Designing an antibody Fv against a NIPSNAP family protein

The target is a NIPSNAP family protein from an Acidimicrobiaceae bacterium: MMTTQLRRYDIADKAGLDRLVAWFPKLIPVREKYGFSVDWAFADYEHLQFIWSVSHDGDFDAAMVEYDPSPERAEAFAGFDNPITGMKVGFVDRVV

The starting Fv is numbered sequentially along each chain (H: heavy, L: light; target residues have no prefix): VH: EVQLVESGGGLVQPGGSLRLSCAASGFTFGFVFMHWVRQAPGKGLEWVASINPNSKKQYYADSVKGRFTISADTSKNTAYLQMNSLRAEDTAVYYCARSEYDVDSDDGNIFDYWGQGTLVTVSS VL: DIQMTQSPSSLSASVGDRVTITCRASQSIGRSVAWYQQKPGKAPKLLIYSAFILQSGVPSRFSGSRSGTDFTLTISSLQPEDFATYYCQQAYDPPLTFGQGTKVEIK

In silico complex, binder last:
């Protein structure tokens, strides 16, 4: 059964969102290595938000236990200047 | 290494004011939330306030709203809690705490580092 | 507001015992739960975040689990240094809230 997370992030300013957009492709293969699918990612420049969805077709919680402390994740974030000022992340039901 | 050092606690009369400081060191890049959490003698933990130092967005517990103001000075790497109209029930150890997160984090309100606390006693 | 109902309020246990502490959230909060250990006169210490993940330096005898809105902290084999008070916390949305605490005492 597919488990889906919706991830909503507030961004400090346009420059921060630009950096996040440029950097984000680095994270995709890392998530995929641990069995996640990055479903989509959107940059909303009008409201300074970055919104993305990630899914897993197995035990999502078990995969997170392996992924979160992984050296590949740590390497992807090395030197990245974090622009995030707020967040809300939760499980969602797919409609379409 | 991350360190949080609270200061400014002490004895104050009801209706009085006090300003707490939380000096942060061991510098971590990016944006964090800074928090104040208090613990009355022999009681549990109670969240008081949070601030994002860059956006200046503030959050308060209902018990302190209108009386306490959280602020941050990024140039001094320091957070503050201005406490006005103090009451006896505000007597507690006040802890400063930090949370850090990124675009890949599930939760951004985890208190991964805490100071050792500063005691505020409100007594006539 | 999100309430965290923690149980039990206290328990007595012996070294080597398996100890289980539970928290129930009043609404869905995903995995946004942390567990803290506090010893007398000290600041709380983060044990587990995101319901399951051990903070660096925390012994593997500590573990977390989730079933819906029910969250559990387990100590698989209690050690002398584990006698302390434990708190759960919802990290999902302000106002941030803690459980009432569980004091783990020597039997």
């Amino acid at each position: 059964m597919m488990t889906t997370q919706l991830r909503r992030y507030d961004i400090a300013d346009k420059a921060g969102l630009d950096r996040l957009v440029a950097w984000f492709p680095k994270l995709i293969p890392v998530r995929e290595k641990y069995g996640f699918s990055v479903d989509w990612a959107f940059a909303d420049y009008e409201h300074l938000q970055f919104i993305w969805s990630v899914s897993h077709d197995g035990d999502f919680d078990a995969a997170m236990v392996e992924y979160d402390p992984s050296p590949e994740r740590a390497e992807a974030f090395a030197g990245f200047d974090n622009p995030i000022t707020g967040m809300k992340v939760g499980f969602v039901d797919r409609v379409v | 290494e991350v360190q949080l050092v609270e200061s400014g606690g002490g004895l104050v009369q009801p209706g009085g004011s006090l300003r707490l400081s939380c000096a942060a060191s061991g510098f971590t890049f990016g944006f964090v939330f800074m928090h104040w959490v208090r613990q009355a003698p022999g009681k549990g933990l109670e969240w008081v306030a949070s601030i994002n130092p860059n956006s200046k967005k503030q959050y308060y517990a209902d018990s302190v709203k209108g009386r306490f103001t959280i602020s941050a000075d990024t140039s001094k790497n320091t957070a503050y809690l201005q406490m006005n109209s103090l009451r006896a029930e505000d007597t507690a150890v006040y802890y400063c705490a930090r949370s850090e997160y990124d675009v890949d984090s599930d939760d951004g309100n985890i208190f991964d580092y805490w100071g050792q606390g500063t005691l505020v006693t409100v007594s006539s | 507001d999100i309430q965290m109902t923690q149980s039990p309020s206290s328990l007595s246990a012996s070294v080597g015992d398996r100890v289980t502490i539970t928290c129930r959230a009043s609404q869905s909060i995903g995995r946004s739960v942390a567990w803290y250990q506090q010893k007398p006169g000290k600041a709380p210490k983060l044990l587990i975040y995101s319901a399951f993940i051990l903070q660096s330096g925390v012994p593997s005898r500590f573990s977390g689990s989730r079933s819906g809105t029910d969250f559990t902290l387990t100590i698989s084999s209690l050690q002398p240094e584990d006698f302390a008070t434990y708190y759960c916390q919802q990290a999902y949305d302000p106002p941030l809230t803690f459980g009432q605490g569980t004091k783990v005492e020597i039997k």

Every structure and binding outcome here comes from computation, and none from experiment.

1. What does H:G30E do in CDR-H1, where the glycine has no steady contact with the target? Predicted affinity is essentially unchanged, and the starting design remains the baseline. The glutamate finds no lasting partner either, which probably explains the indifference.

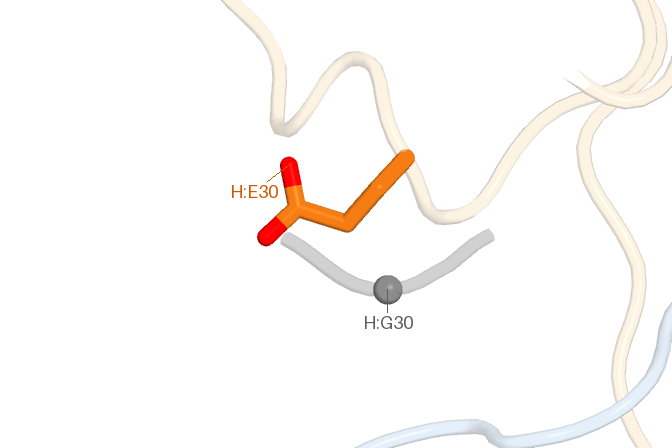
H:G30E, with the old binder overlaid on the new pose and no target residue near enough to draw; close-ups show old side chains in gray, new ones in orange and target residues in blue. Dashes in these pictures mark polar contacts in a single prediction; the discussion ignores those that don't recur across predictions.

2. What happens when H:V103P and H:G108P in CDR-H3 are combined with L:F52L in CDR-L2? H:V103 forms backbone hydrogen bonds with Y9 and W52 amid hydrophobic residues including L20, W23, F77 and I84; H:G108 grazes M87, and L:F52 rests on D61. The variant scores far above the baseline and replaces it. H:P103 keeps the Y9 bond and nestles against W23, F77, F80, N82 and I84, H:P108 packs against M87, and L:L52 adds V65. The prolines may stiffen the loop while supplying nonpolar surface, though no single substitution can be credited.

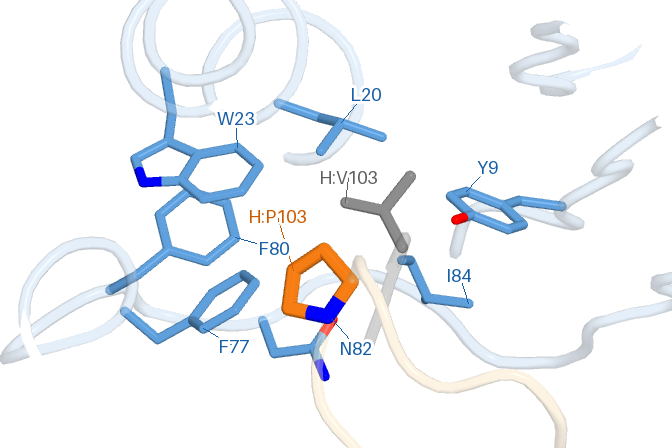
H:V103P among Y9, L20, W23, F77, F80, N82 and I84.

3. How does H:S55Q in CDR-H2 fare with H:D106L in CDR-H3? The serine lies against T85, and the aspartate forms a salt bridge with R7. Predicted affinity falls sharply, so the baseline stands. H:Q55 adds a hydrogen bond to the N82 backbone, while H:L106 trades the salt bridge for contact with M64. Depriving R7 of that charge partner is a plausible cause, but the two effects are not separated.

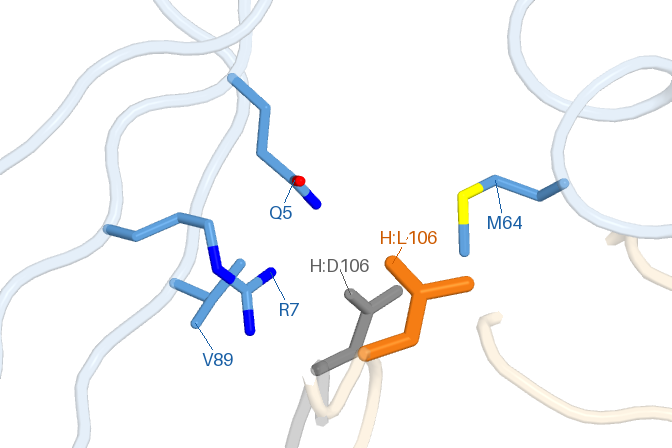
H:D106L with Q5, R7, M64 and V89.

4. What comes of L:R31F in CDR-L1 together with L:L52H? The arginine lies along F60, M64 and F91 and pairs with D61; the leucine touches D61 and V65. The pair is predicted to weaken binding and is dropped. L:F31 preserves the packing but cannot form the salt bridge, and L:H52 hydrogen-bonds to D68 as L:Y49 loses its own bond there. Arginine may suit this patch because it offers both a long aliphatic stem and a charge.

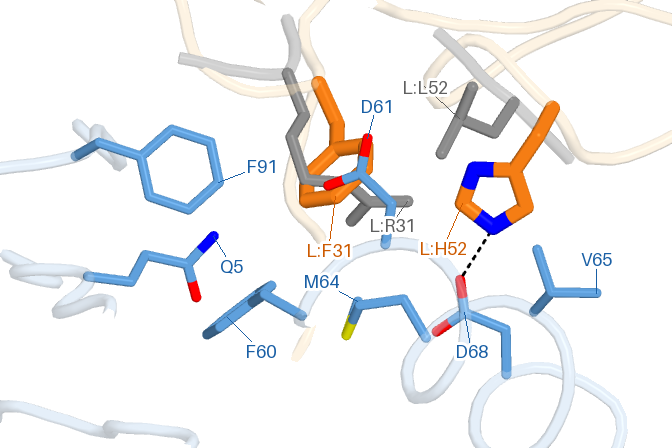
L:R31F and L:L52H near F60, D61, M64, V65, D68 and F91.

5. What is the effect of H:Y101L in CDR-H3? The tyrosine packs against I84 and hydrogen-bonds to its backbone, while its own backbone bonds to N82. This variant scores far below the baseline and is discarded. Leucine retains the N82 bond and touches I84 and T85, but has no hydroxyl for the I84 backbone. Neighbouring loop residues lose contacts too, suggesting that tyrosine helps seat CDR-H3.

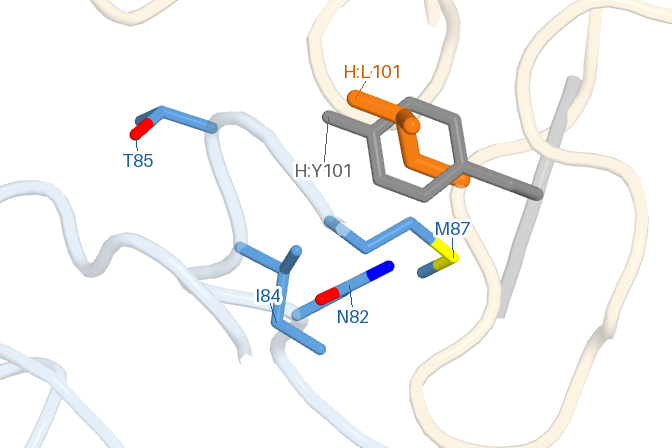
H:Y101L beside N82, I84, T85 and M87.

6. Does H:N54K matter, at a CDR-H2 position with no stable target contact? It is predicted to strengthen binding and joins the baseline. The lysine reaches the N82 backbone with a hydrogen bond. That added reach to the target's loop seems to outweigh the nearby positive charge of R19.

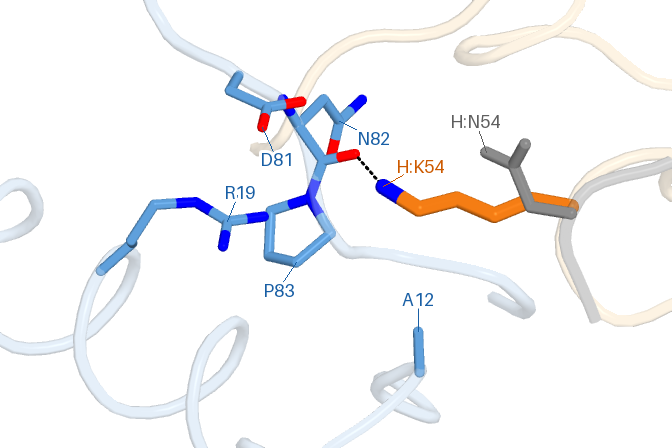
H:N54K with A12, R19, D81, N82 and P83.

7. How does H:D102I in CDR-H3 compare, given that the aspartate pairs with R73 and leans on F77? Predicted affinity falls, and the aspartate stays. Isoleucine still meets F77 but gives up the salt bridge, so charge appears to be worth more here than extra hydrophobic bulk.

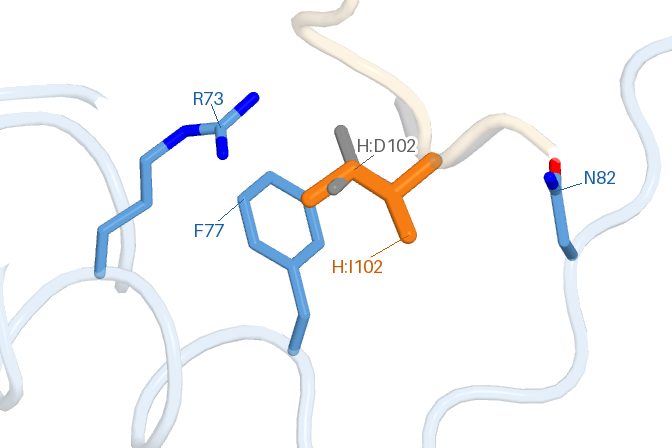
H:D102I next to R73, F77 and N82.

8. What follows from pairing H:N52G in CDR-H2 with H:D104I in CDR-H3? The asparagine hydrogen-bonds to the T85 backbone. The aspartate, tucked against L27 and F77, forms salt bridges with R31 and R73 and a hydrogen bond with Y67. The pair scores far below the baseline and is set aside. No reliable pose emerges, so new contacts cannot be described. Removing the carboxylate from such a rich polar network is the likelier cause, although the glycine may contribute.

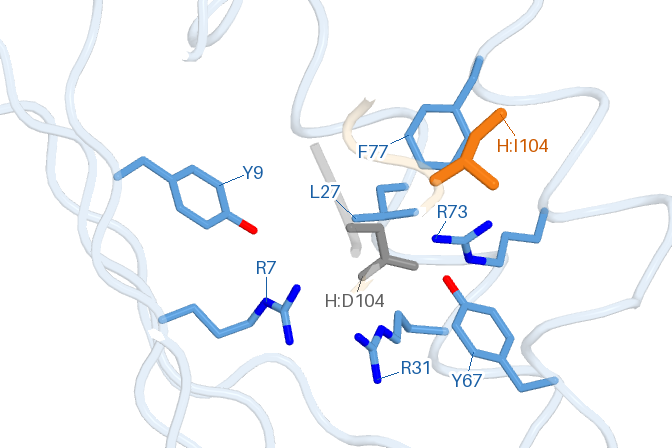
H:D104I overlaid on the baseline's pose, with R7, Y9, L27, R31, Y67, R73 and F77.

9. How does H:Y101L behave with H:K54 present, now that the tyrosine touches M87 as well as I84? Predicted affinity drops steeply, leaving the baseline in place. Leucine packs against I84 and T85 without the bond to the I84 backbone, and H:K54 loses its hold on N82. The disturbance appears to spread to CDR-H2.

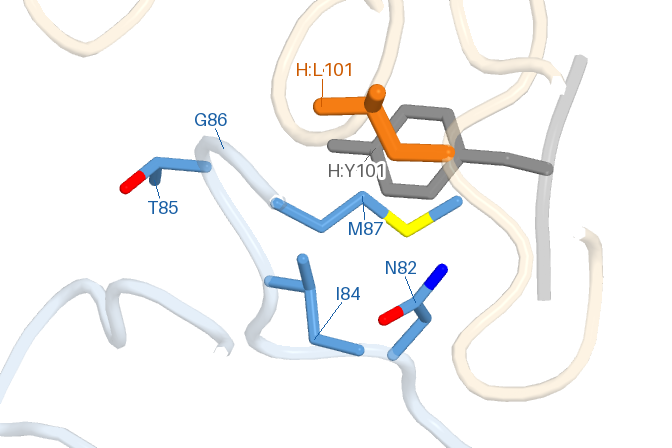
H:Y101L with N82, I84, T85, G86 and M87.

10. What about H:F31H in CDR-H1, where phenylalanine lies against D81 and N82? The variant scores above the baseline and takes its place. Histidine keeps only the N82 contact, so the contacts do not explain the gain. A smaller, more polar ring may simply suit these polar loop residues.

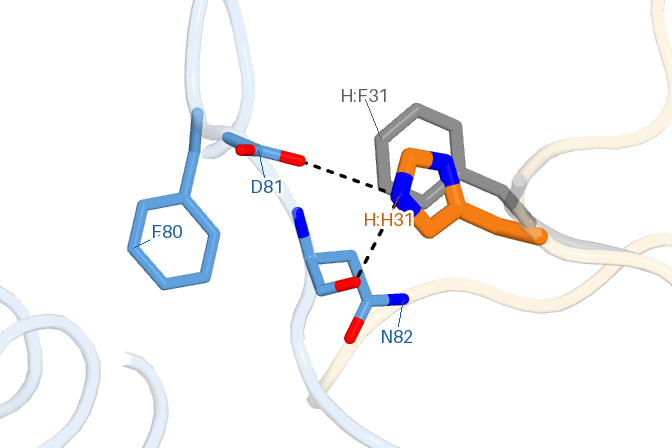
H:F31H near F80, D81 and N82.

11. With H:H31 added, what does H:Y101L do? The tyrosine still engages N82, I84 and M87. The substitution is predicted to weaken binding greatly and is not kept. Leucine holds the N82 bond but packs only against T85, and H:K54, H:D102 and H:D104 each lose a contact. The same result in three backgrounds points to a need for the tyrosine's ring, its hydroxyl or both.

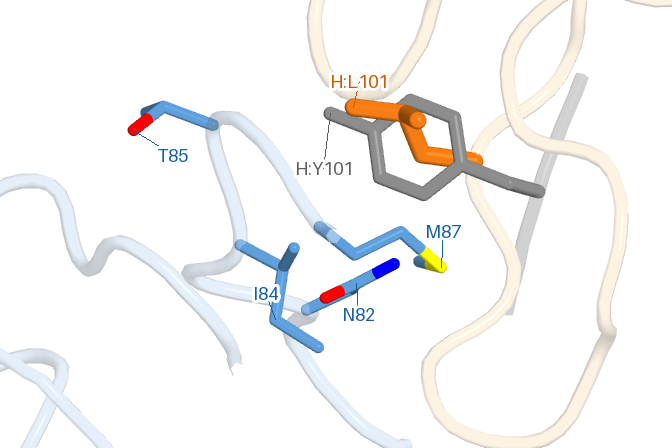
H:Y101L alongside N82, I84, T85 and M87.

12. What if H:S55A, H:Y101L and H:D102I come together? The serine touches T85, the tyrosine engages N82, I84 and M87, and the aspartate meets R73 and F77. Predicted affinity falls, and none is carried forward. H:A55 stays against T85, H:L101 packs against T85 and M87, and H:I102 only brushes the target. The lost I84 hydrogen bond and R73 salt bridge probably account for the decline, but the contacts leave unclear why it is milder than with H:Y101L alone.

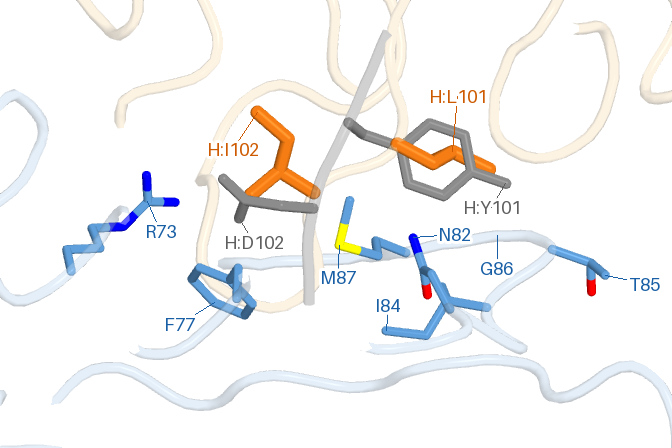
H:Y101L and H:D102I with R73, F77, N82, I84, T85 and M87.

13. How do H:G30S and H:D102I fare as a pair? The glycine has no steady partner, while the aspartate contacts R73 and F77. They score below the baseline, which is retained. H:S30 makes no lasting contact and H:I102 keeps only F77, so the missing salt bridge is the likely cause, as in trial 7.

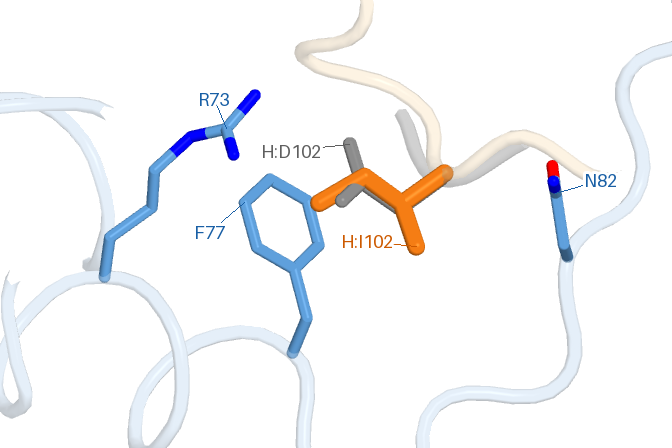
H:D102I beside R73, F77 and N82.

14. What results from H:N52K with H:N109Y in CDR-H3? H:N52 touches T85 and bonds to its backbone, whereas H:N109 has no stable contact. Predicted affinity rises, and both enter the baseline. H:K52 hydrogen-bonds to the backbones of N82 and I84, as H:K54 gives up its N82 bond, and H:Y109 bonds to the M87 backbone. Longer side chains seem able to reach exposed main-chain groups here, though either substitution could be responsible.

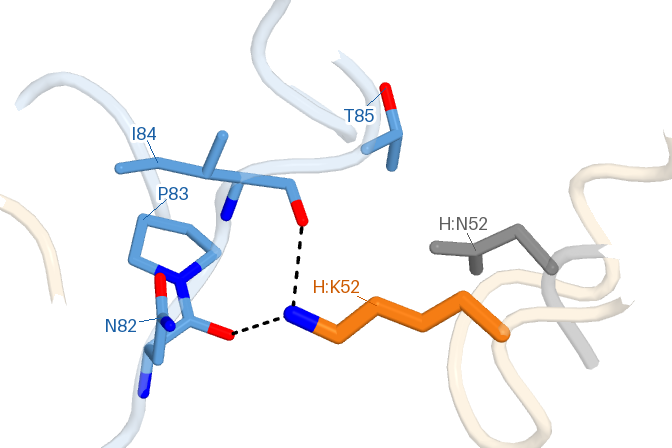
H:N52K with N82, P83, I84 and T85.

15. What is the combined effect of H:Y59W in CDR-H2, H:D106N and the framework substitution L:Y49W? H:Y59 hydrogen-bonds to the T85 backbone, H:D106 to Q5 while pairing with R7, and L:Y49 to D68. The set is predicted to weaken binding and is not adopted. Both tryptophans touch the same target residues but lose the hydrogen bonds. H:N106 bonds to Q5, R7 and D68, yet carries no charge. Any of these losses could matter, and the missing salt bridge echoes trial 3.

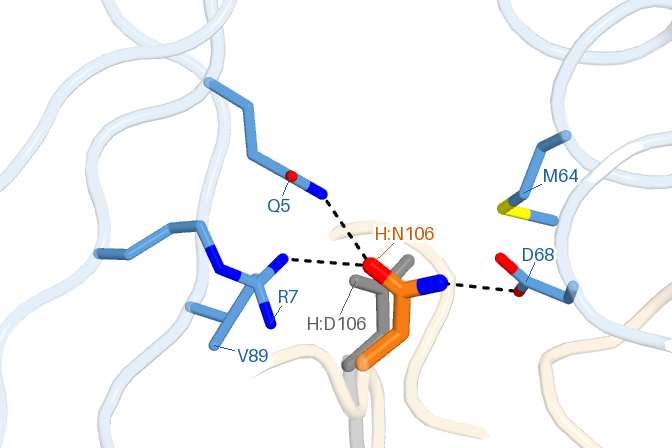
H:D106N among Q5, R7, M64, D68 and V89.

16. Where do H:Y59S and H:Y101I lead? H:Y59 bonds to the T85 backbone, and H:Y101 bonds to the I84 backbone while packing against N82, I84 and M87. The variant scores below the baseline, so both tyrosines stay. H:S59 has no steady contact, and H:I101 keeps just the backbone bond to N82 and packing against M87. Neither replacement appears able to reproduce tyrosine's long polar reach.

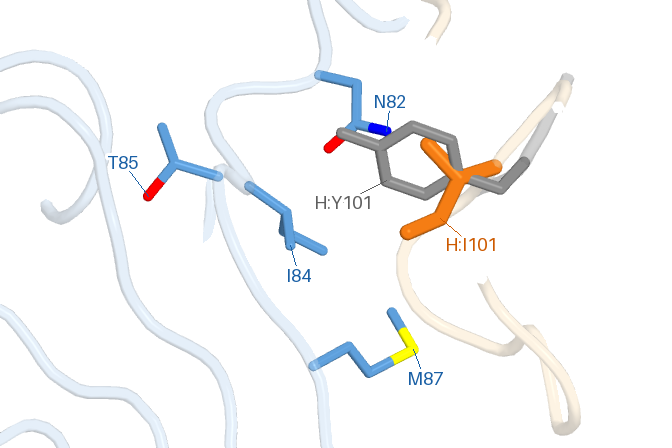
H:Y101I with N82, I84, T85 and M87.

The best design overall is the baseline from trial 14, carrying H:F31H, H:N52K, H:N54K, H:V103P, H:G108P, H:N109Y and L:F52L. Its predicted affinity is far above that of the start, and its interface is modelled with confidence.

Its sequence is: VH: EVQLVESGGGLVQPGGSLRLSCAASGFTFGHVFMHWVRQAPGKGLEWVASIKPKSKKQYYADSVKGRFTISADTSKNTAYLQMNSLRAEDTAVYYCARSEYDPDSDDPYIFDYWGQGTLVTVSS VL: DIQMTQSPSSLSASVGDRVTITCRASQSIGRSVAWYQQKPGKAPKLLIYSALILQSGVPSRFSGSRSGTDFTLTISSLQPEDFATYYCQQAYDPPLTFGQGTKVEIK

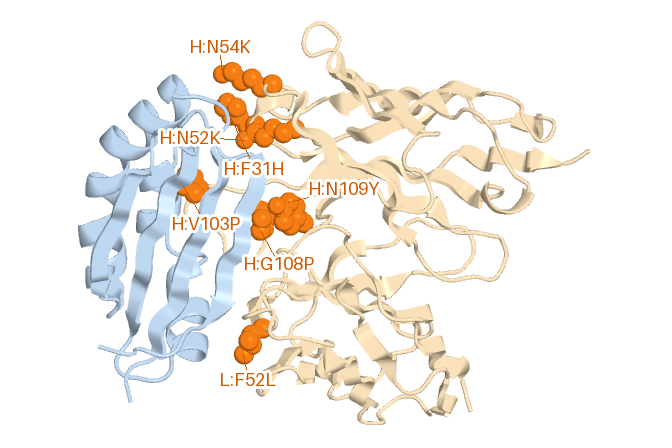
The final complex, with the target in pale blue, the binder in pale orange and side chains that differ from the start as orange spheres.

The predictions favor an acidic CDR-H3 facing the target's arginines: H:D102 for R73, H:D104 for R31 and R73, and H:D106 for R7, with the cleanest evidence at H:102. Alongside these, compact nonpolar prolines at H:103 and H:108 fit against the pocket around F77 and against M87.

Along the target's D81 to M87 stretch, the predictions favor side chains that can hydrogen-bond, especially to backbone. Tyrosine at H:101 is the best supported, joined by H:K52, H:Y59 and H:Y109. In the final model, H:H31 hydrogen-bonds to D81 and H:K54 forms a salt bridge with it. On the light chain, L:R31 and L:Y49 supply polar partners for D61 and D68.

The substitutions to avoid, by these predictions, are those that neutralize the CDR-H3 aspartates, put an aliphatic residue at H:101, or exchange a salt bridge or hydrogen bond for packing alone.